# Reshaping a nanobody's interface with a Wolbachia toxin

The surface covered by this nanobody combined strands, a helical stretch and a loop rich in tyrosine and leucine. It belonged to a putative addiction module toxin from an unclassified Wolbachia. Every effect reported here was computed from predicted structures, with nothing measured.

Target sequence: MEPKEYKIKFLESVDKKDLPRIPKKERETIKKAIAERLKTDPANRGEALRYGLKGYRRLKVGKCRVVYQINVIQYLVTVVSIKYRKDVYKKKIKSV

Starting nanobody: EVQLVESGGGLVQAGGSLRLSCVASGITLKDHAIAWYRQPPGNERDWVATITLDILNYADSVKGRFTVSRDNAKNTLYLQMNSLEPEDTATYYCWDVSDDIWGQGTLVTVSS

Predicted complex (target, then binder):
Amino acid sequence: MEPKEYKIKFLESVDKKDLPRIPKKERETIKKAIAERLKTDPANRGEALRYGLKGYRRLKVGKCRVVYQINVIQYLVTVVSIKYRKDVYKKKIKSV
Amino acid sequence: EVQLVESGGGLVQAGGSLRLSCVASGITLKDHAIAWYRQPPGNERDWVATITLDILNYADSVKGRFTVSRDNAKNTLYLQMNSLEPEDTATYYCWDVSDDIWGQGTLVTVSS
Repeated sequence: MEPKEYKIKFLESVDKKDLPRIPKKERETIKKAIAERLKTDPANRGEALRYGLKGYRRLKVGKCRVVYQINVIQYLVTVVSIKYRKDVYKKKIKSV
Repeated sequence: EVQLVESGGGLVQAGGSLRLSCVASGITLKDHAIAWYRQPPGNERDWVATITLDILNYADSVKGRFTVSRDNAKNTLYLQMNSLEPEDTATYYCWDVSDDIWGQGTLVTVSS
């Protein structure tokens, strides 16, 4: 059985705000990772988001976090955010 | 800079309806992934609904009762809540998933 390939779209906010804030070379690495890793079986890539957001997942690419939504009916992956990772471990230690 | 303000909460009897609003500034809502969440008293935040572009998704517990719509001219997201039950009592938040920014919430209390 051939794997289904997904179309990949980027939200306007990702194209106009998130990506320009990232160095051009790292941008190309992230786009390549998205194209290679999410076009097939995107539901089994990355990790589930916090807060139980159904249909969204997070892919780690270098220092960046890529948040994407999967539409299994239309075979569409929508990239909704690309941000640098935050250090959650340091915040948890200081809170205790 | 980015701000989300929820309104329209209040006290309503079971079986009643409310429409919540989420007014955005500093962003254009249609260009972002936006979600409605709710936090029942003493509990964690629960997902209610999401809109990304024009694609809507709902939690099973609200399907058929709640409807999301967006007014692009007013940059406002709506949550129409029908057939309310006491279990719907919570503070309702809109979340800009794209920017990881939350509104301050609006309280909905459903009495039996």

Residues are numbered sequentially along each chain, not by an antibody scheme. At the start, the binder's CDR1 met the target's helix, while CDR2 and CDR3 lay mainly against the strands. The binder's framework residues Y37, W47 and W102 covered the loop around target Y51 and L53. Every change below was made in the binder, and each mutant was built from and compared with the incumbent, the best design up to that point.

## CDR2 at the strands and CDR1 at the helix

The first mutant combined T50M and T52F in CDR2. T50 had rested against target Y56, while T52 hydrogen-bonded to Y56 and touched target Q69. The mutant was predicted to bind far more weakly, and could not be placed reliably on the target. Two small hydroxyl-bearing residues had become larger and greasier, so crowding or the lost hydrogen bond may have been responsible.

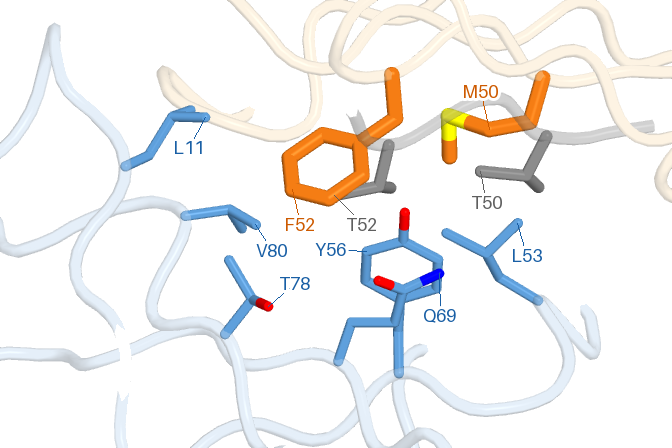
T50M and T52F near target Y56, Q69 and V80, with old side chains in gray, new ones in orange and target residues in blue. Only one of the repeated predictions is pictured each time, with dashes for its possible hydrogen bonds; a bond that most other predictions lack is treated as absent in the text.

D31K reversed a charge in CDR1, where the aspartate had touched target E12 and made a backbone hydrogen bond to target S13. Binding was predicted to be weaker. The lysine kept both contacts and added a salt bridge with E12, while binder W95 lost touch with target Y51. The helix also carried K16 and K17, so a positive charge may have suited the neighborhood less than it suited E12.

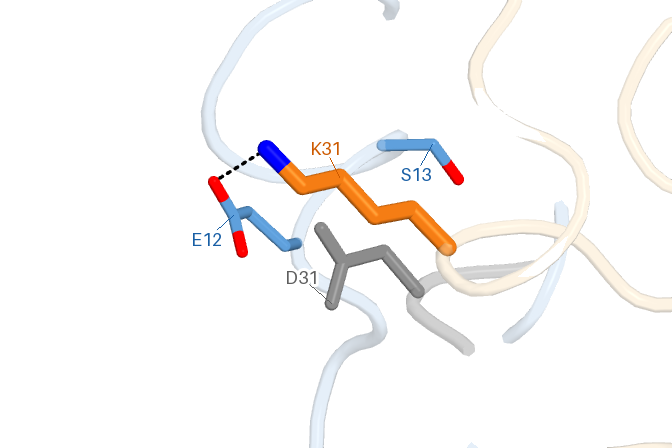
D31K beside target E12 and S13.

Next, D31H was paired with H32W, at a position that had leaned on target S13. This mutant was predicted to bind more weakly. H31 hydrogen-bonded to target E12, W32 reached target K17, and binder S98 gained a hydrogen bond to S13. However, the backbone bond from position 31 to S13 disappeared, as did the binder's Y37 bond to target L53 and its W102 contact with target Y51. Larger CDR1 residues may have shifted the framework on the loop.

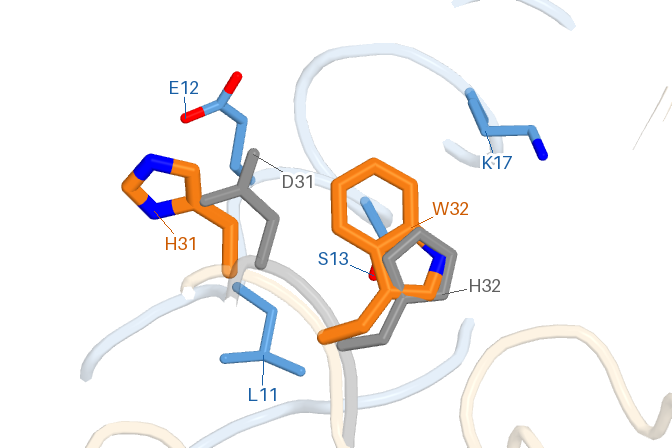
D31H and H32W with target E12, S13 and K17.

## CDR2 and CDR3 across the strands

L53Y and S98F placed aromatic rings in CDR2 and CDR3. The binder's L53 had touched target L11. S98 had hydrogen-bonded to the backbone of target V80 and used its own backbone to bond with target S81 and K83. Much weaker binding was predicted, with no dependable arrangement of the two proteins. Phenylalanine could not replace the serine's side-chain bond, although the tyrosine may also have contributed.

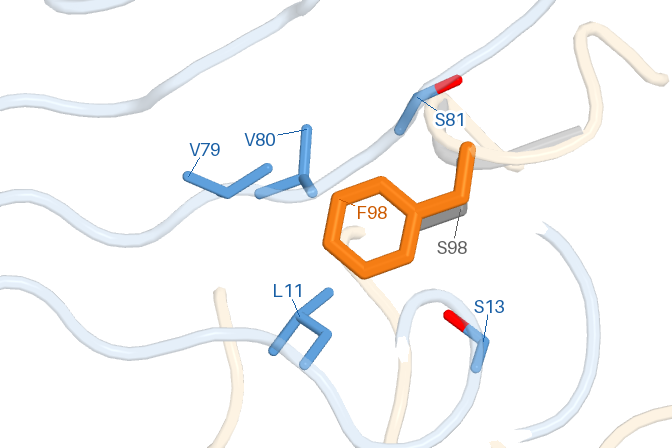
S98F near target S13, V80 and S81, with the mutant laid onto the earlier design's pose.

T52Q came together with V97I in CDR3. T52 had contacted target Y56 and Q69, and V97 had sat against target L53. The pair was predicted to bind more tightly and became the incumbent. Q52 hydrogen-bonded to both Y56 and Q69, while I97 reached Y56 as well as L53. A longer polar side chain and an extra carbon plausibly improved the fit, though neither change was tested alone. The gain came despite lost binder contacts from Y37 to the target L53 backbone, W47 to target K54 and S98 to target K83.

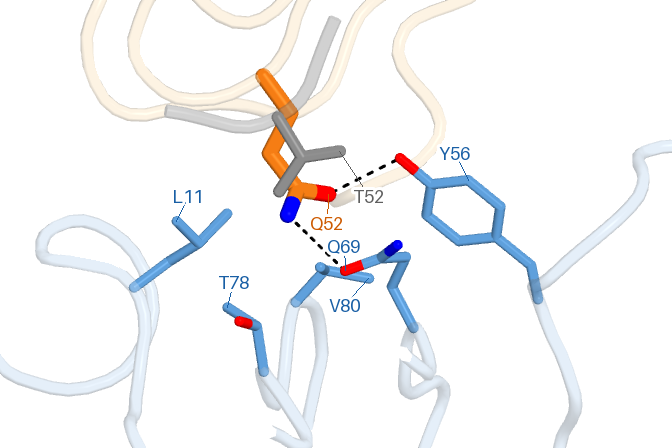
T52Q near target Y56, Q69 and T78.

I97L and S98H then altered neighbors in CDR3. I97 had nestled against target L53 and Y56, and S98 had bonded to target V80 and S81. The mutant was predicted to bind much more weakly, and its position on the target was uncertain. A histidine ring may have been too large to sit so near the strand's backbone.

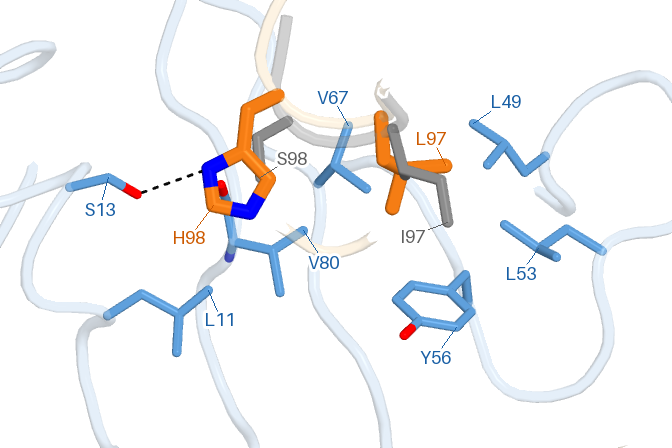
I97L and S98H among target L53, Y56, V67 and V80.

I97L was also tried alone, at the same contact with target L53 and Y56. It was predicted to bind more weakly, though less drastically than the pair, which implicated S98H in that larger loss. Leucine still touched both residues and binder D100 gained a salt bridge with target R50, but binder T50 lost contact with Y56. Since leucine and isoleucine are isomers, the position of the branch probably mattered.

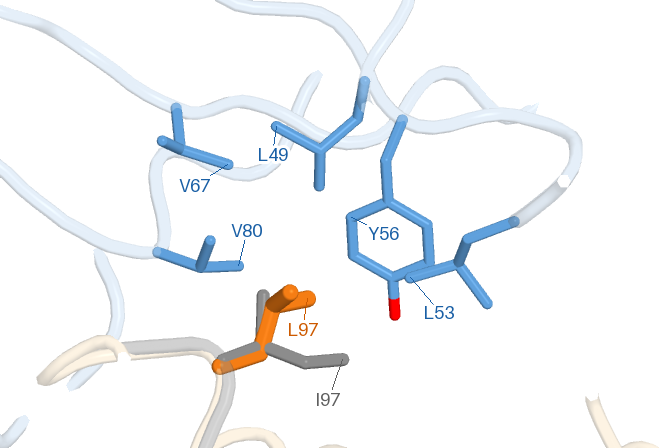
I97L with target L49, L53 and Y56.

## CDR1 and the backbone contacts of CDR3

D31V put a small hydrophobic residue where the incumbent's aspartate touched target E12 and S13. The prediction was for weaker binding. Valine kept the E12 contact and the backbone bond to S13 but no longer lay against S13, while binder Y37 regained its bond to the target L53 backbone. Like lysine and histidine, valine removed a negative charge near the helix's lysines, a possible common cause.

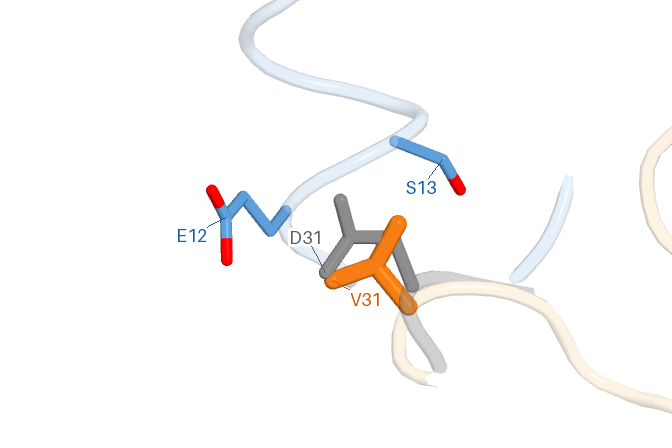
D31V beside target E12 and S13.

H32Y and S98L changed the CDR1 residue resting on target S13 and the serine bonded to target V80 and S81. This combination was predicted to bind far more weakly and yielded no trustworthy complex. Leucine offered no hydrogen bond to the V80 backbone, but its effect could not be separated from the tyrosine's.

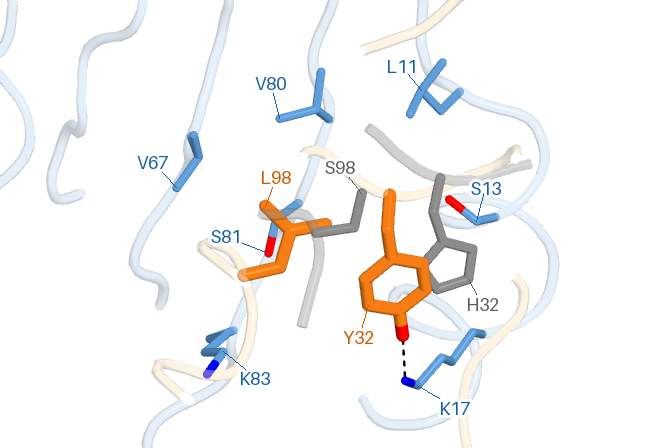
H32Y and S98L near target S13, K17, V80 and S81.

S98T added just a methyl group to the serine that bonded with target V80 and S81. Even so, the mutant was predicted to bind much more weakly, without a settled placement. Threonine retained a hydroxyl, so the likely problem was space: a branch close to the backbone may have kept CDR3 from approaching the strand.

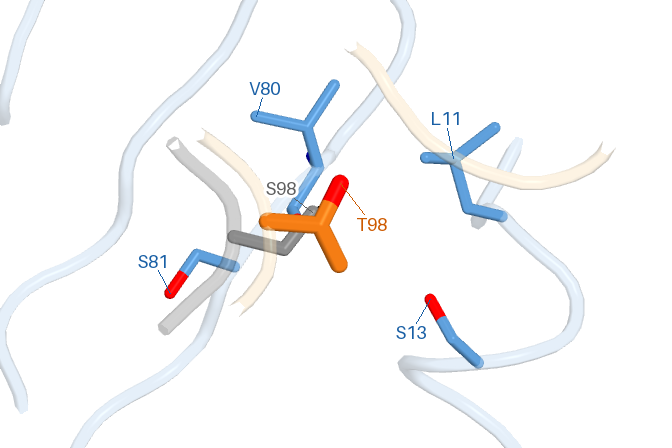
S98T with target L11, S13, V80 and S81.

S98D offered the same V80 and S81 site a short acidic side chain. Predicted binding was again far weaker, and the modelled docking was unreliable. Aspartate is larger than serine and cannot normally donate a hydrogen bond to a backbone carbonyl. Together with threonine, it suggested that the site needed both very small size and a hydroxyl.

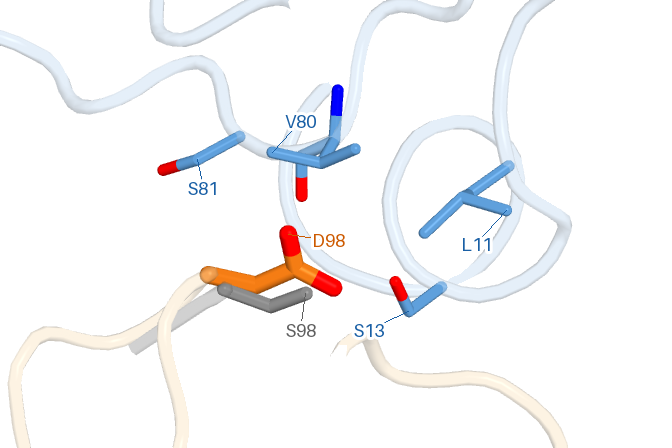
S98D near target V80 and S81, with the mutant laid onto the earlier design's pose.

## Around CDR2 and along CDR3

L53G removed the binder side chain that touched target L11. The mutant was predicted to bind more tightly and took over as the incumbent. Glycine made no lasting contact with the target, so the contacts did not explain the gain. The leucine may simply have been an awkward occupant of this part of CDR2.

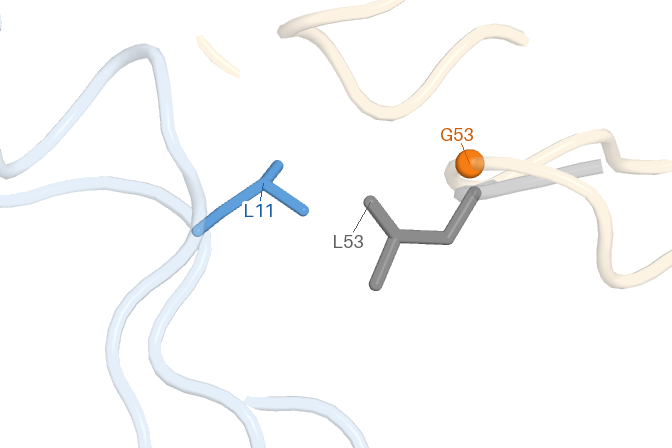
L53G beside target L11.

I97P and D100W came next in CDR3. I97 had lain against target L53 and Y56, whereas D100 had no consistent partner. The mutant was predicted to bind far more weakly, and no convincing complex emerged. Proline could have distorted the backbone next to binder S98, or tryptophan could have crowded the interface.

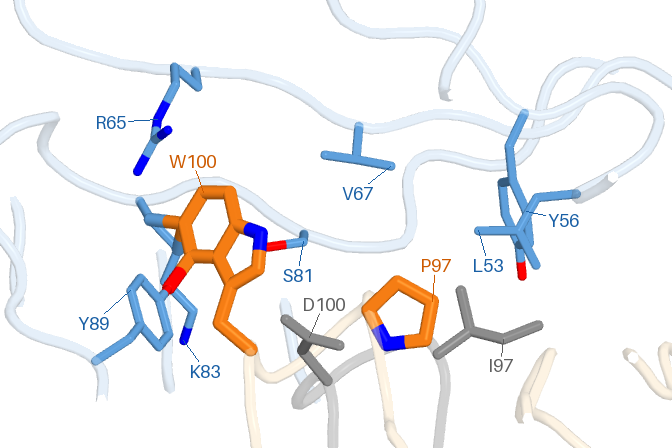
I97P and D100W among target L53, Y56, R65 and K83.

T50E lengthened and charged the CDR2 residue resting on target Y56. Binding was predicted to be much weaker. Yet the glutamate kept that contact and hydrogen-bonded to target Y56 and Q69, while binder D99 gained a salt bridge with target K17. The contacts alone did not account for the loss. Partly burying a charge against neutral partners may have cost more than the new bonds returned.

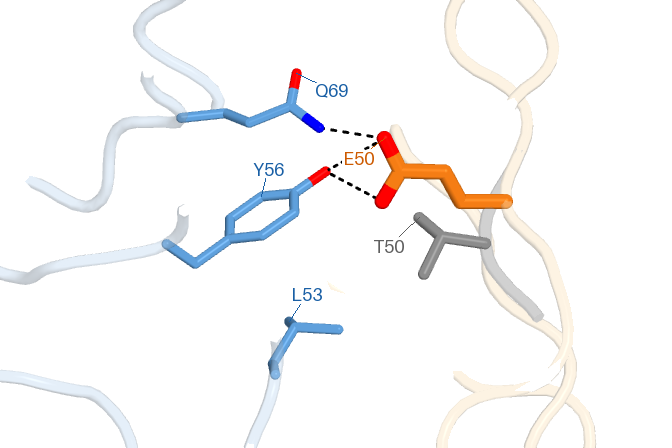
T50E with target L53, Y56 and Q69.

Q52F was combined with S98L. Q52 had hydrogen-bonded to target Y56 and Q69, and S98 to target V80 and S81. The pair was predicted to bind far more weakly, leaving the binder's orientation in doubt. Both side chains had lost their capacity for hydrogen bonding. Because replacing S98 alone had already been so costly, the result said little about phenylalanine at 52.

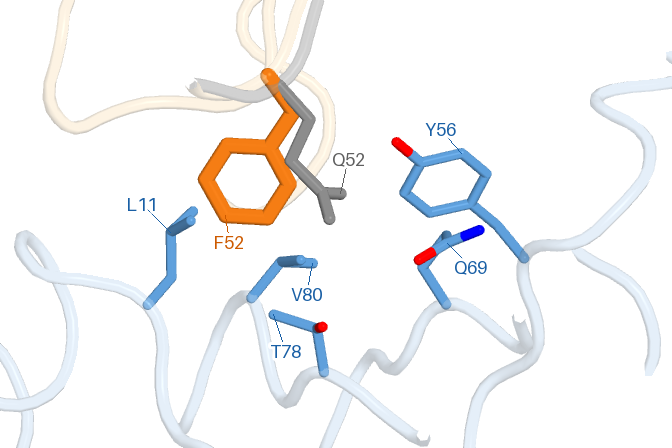
Q52F near target Y56 and Q69, with the mutant laid onto the earlier design's pose.

D100N neutralized the CDR3 aspartate that lacked a regular target partner. Predicted binding was essentially unchanged, and the incumbent stayed. Asparagine found no persistent partner either, suggesting that this charge contributed little.

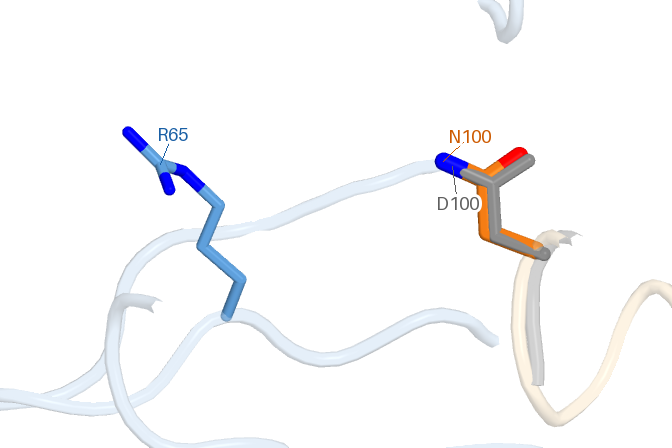
D100N near target R65.

A33S in CDR1 and S98N in CDR3 changed residues that both met target V80, the alanine by touch and the serine through a hydrogen bond to its backbone. The mutant was predicted to bind much more weakly and had no well-defined place on the target. Asparagine could donate a hydrogen bond but was probably too large, although a new hydroxyl beside the hydrophobic V80 may also have hurt.

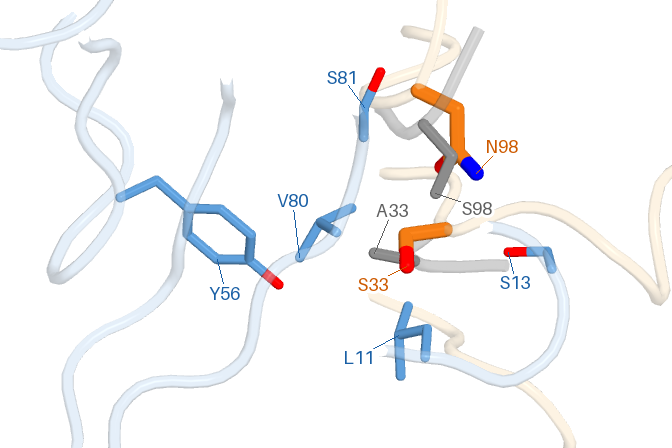
A33S and S98N near target Y56, V80 and S81.

G53D gave a side chain back to the CDR2 position where glycine had made no lasting contact. The mutant was predicted to bind more tightly and became the incumbent. Aspartate formed a salt bridge with target K9, the likely source of the gain. A position that had first touched target L11 thus appeared better suited to pairing with the nearby lysine.

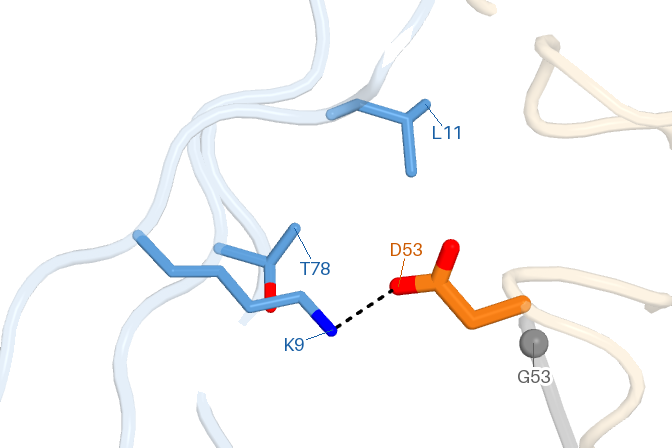
G53D with target K9, L11 and T78.

## The interface as a whole

The best design carried T52Q, L53D (reached through glycine) and V97I, and was predicted to bind far more tightly than the starting nanobody.

Final nanobody: EVQLVESGGGLVQAGGSLRLSCVASGITLKDHAIAWYRQPPGNERDWVATIQDDILNYADSVKGRFTVSRDNAKNTLYLQMNSLEPEDTATYYCWDISDDIWGQGTLVTVSS

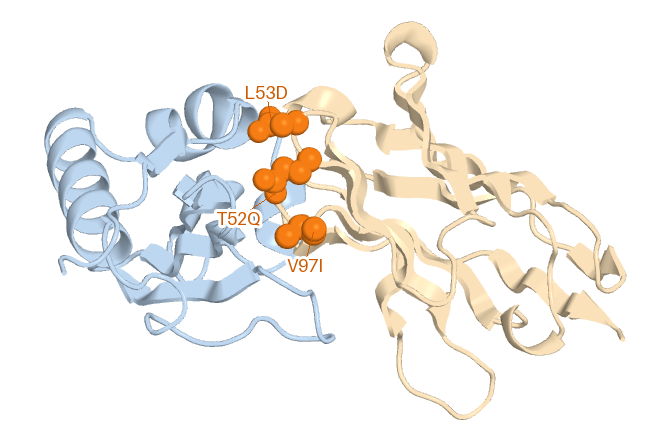
The final complex, with the target in pale blue, the binder in pale orange and side chains that differ from the start as orange spheres.

Along the target's strands, the predictions favored serine at binder position 98, bonded to target V80 and S81. Every mutant that replaced it fared far worse, including the single changes to threonine and aspartate. Around target Y56, they favored a small neutral threonine at binder position 50, and glutamine at 52 together with isoleucine at 97. The glutamine bonded to target Y56 and Q69, and the isoleucine covered target L53 and Y56.

Acidic binder residues suited the surrounding lysines. In the final model, binder D53 paired with target K9, D31 with K16, and D99 with K17 and K83, whereas the charge on binder D100 seemed dispensable. The binder's aromatic Y37, W47, W95 and W102 covered target Y51 and L53, though none of them was varied.

The predictions argued against enlarging binder position 98, placing glutamate at 50, using leucine at 97 or giving up the aspartate at 31. Bulky replacements made in pairs also fared poorly, and a new hydrogen bond or salt bridge was not by itself a sign of tighter predicted binding.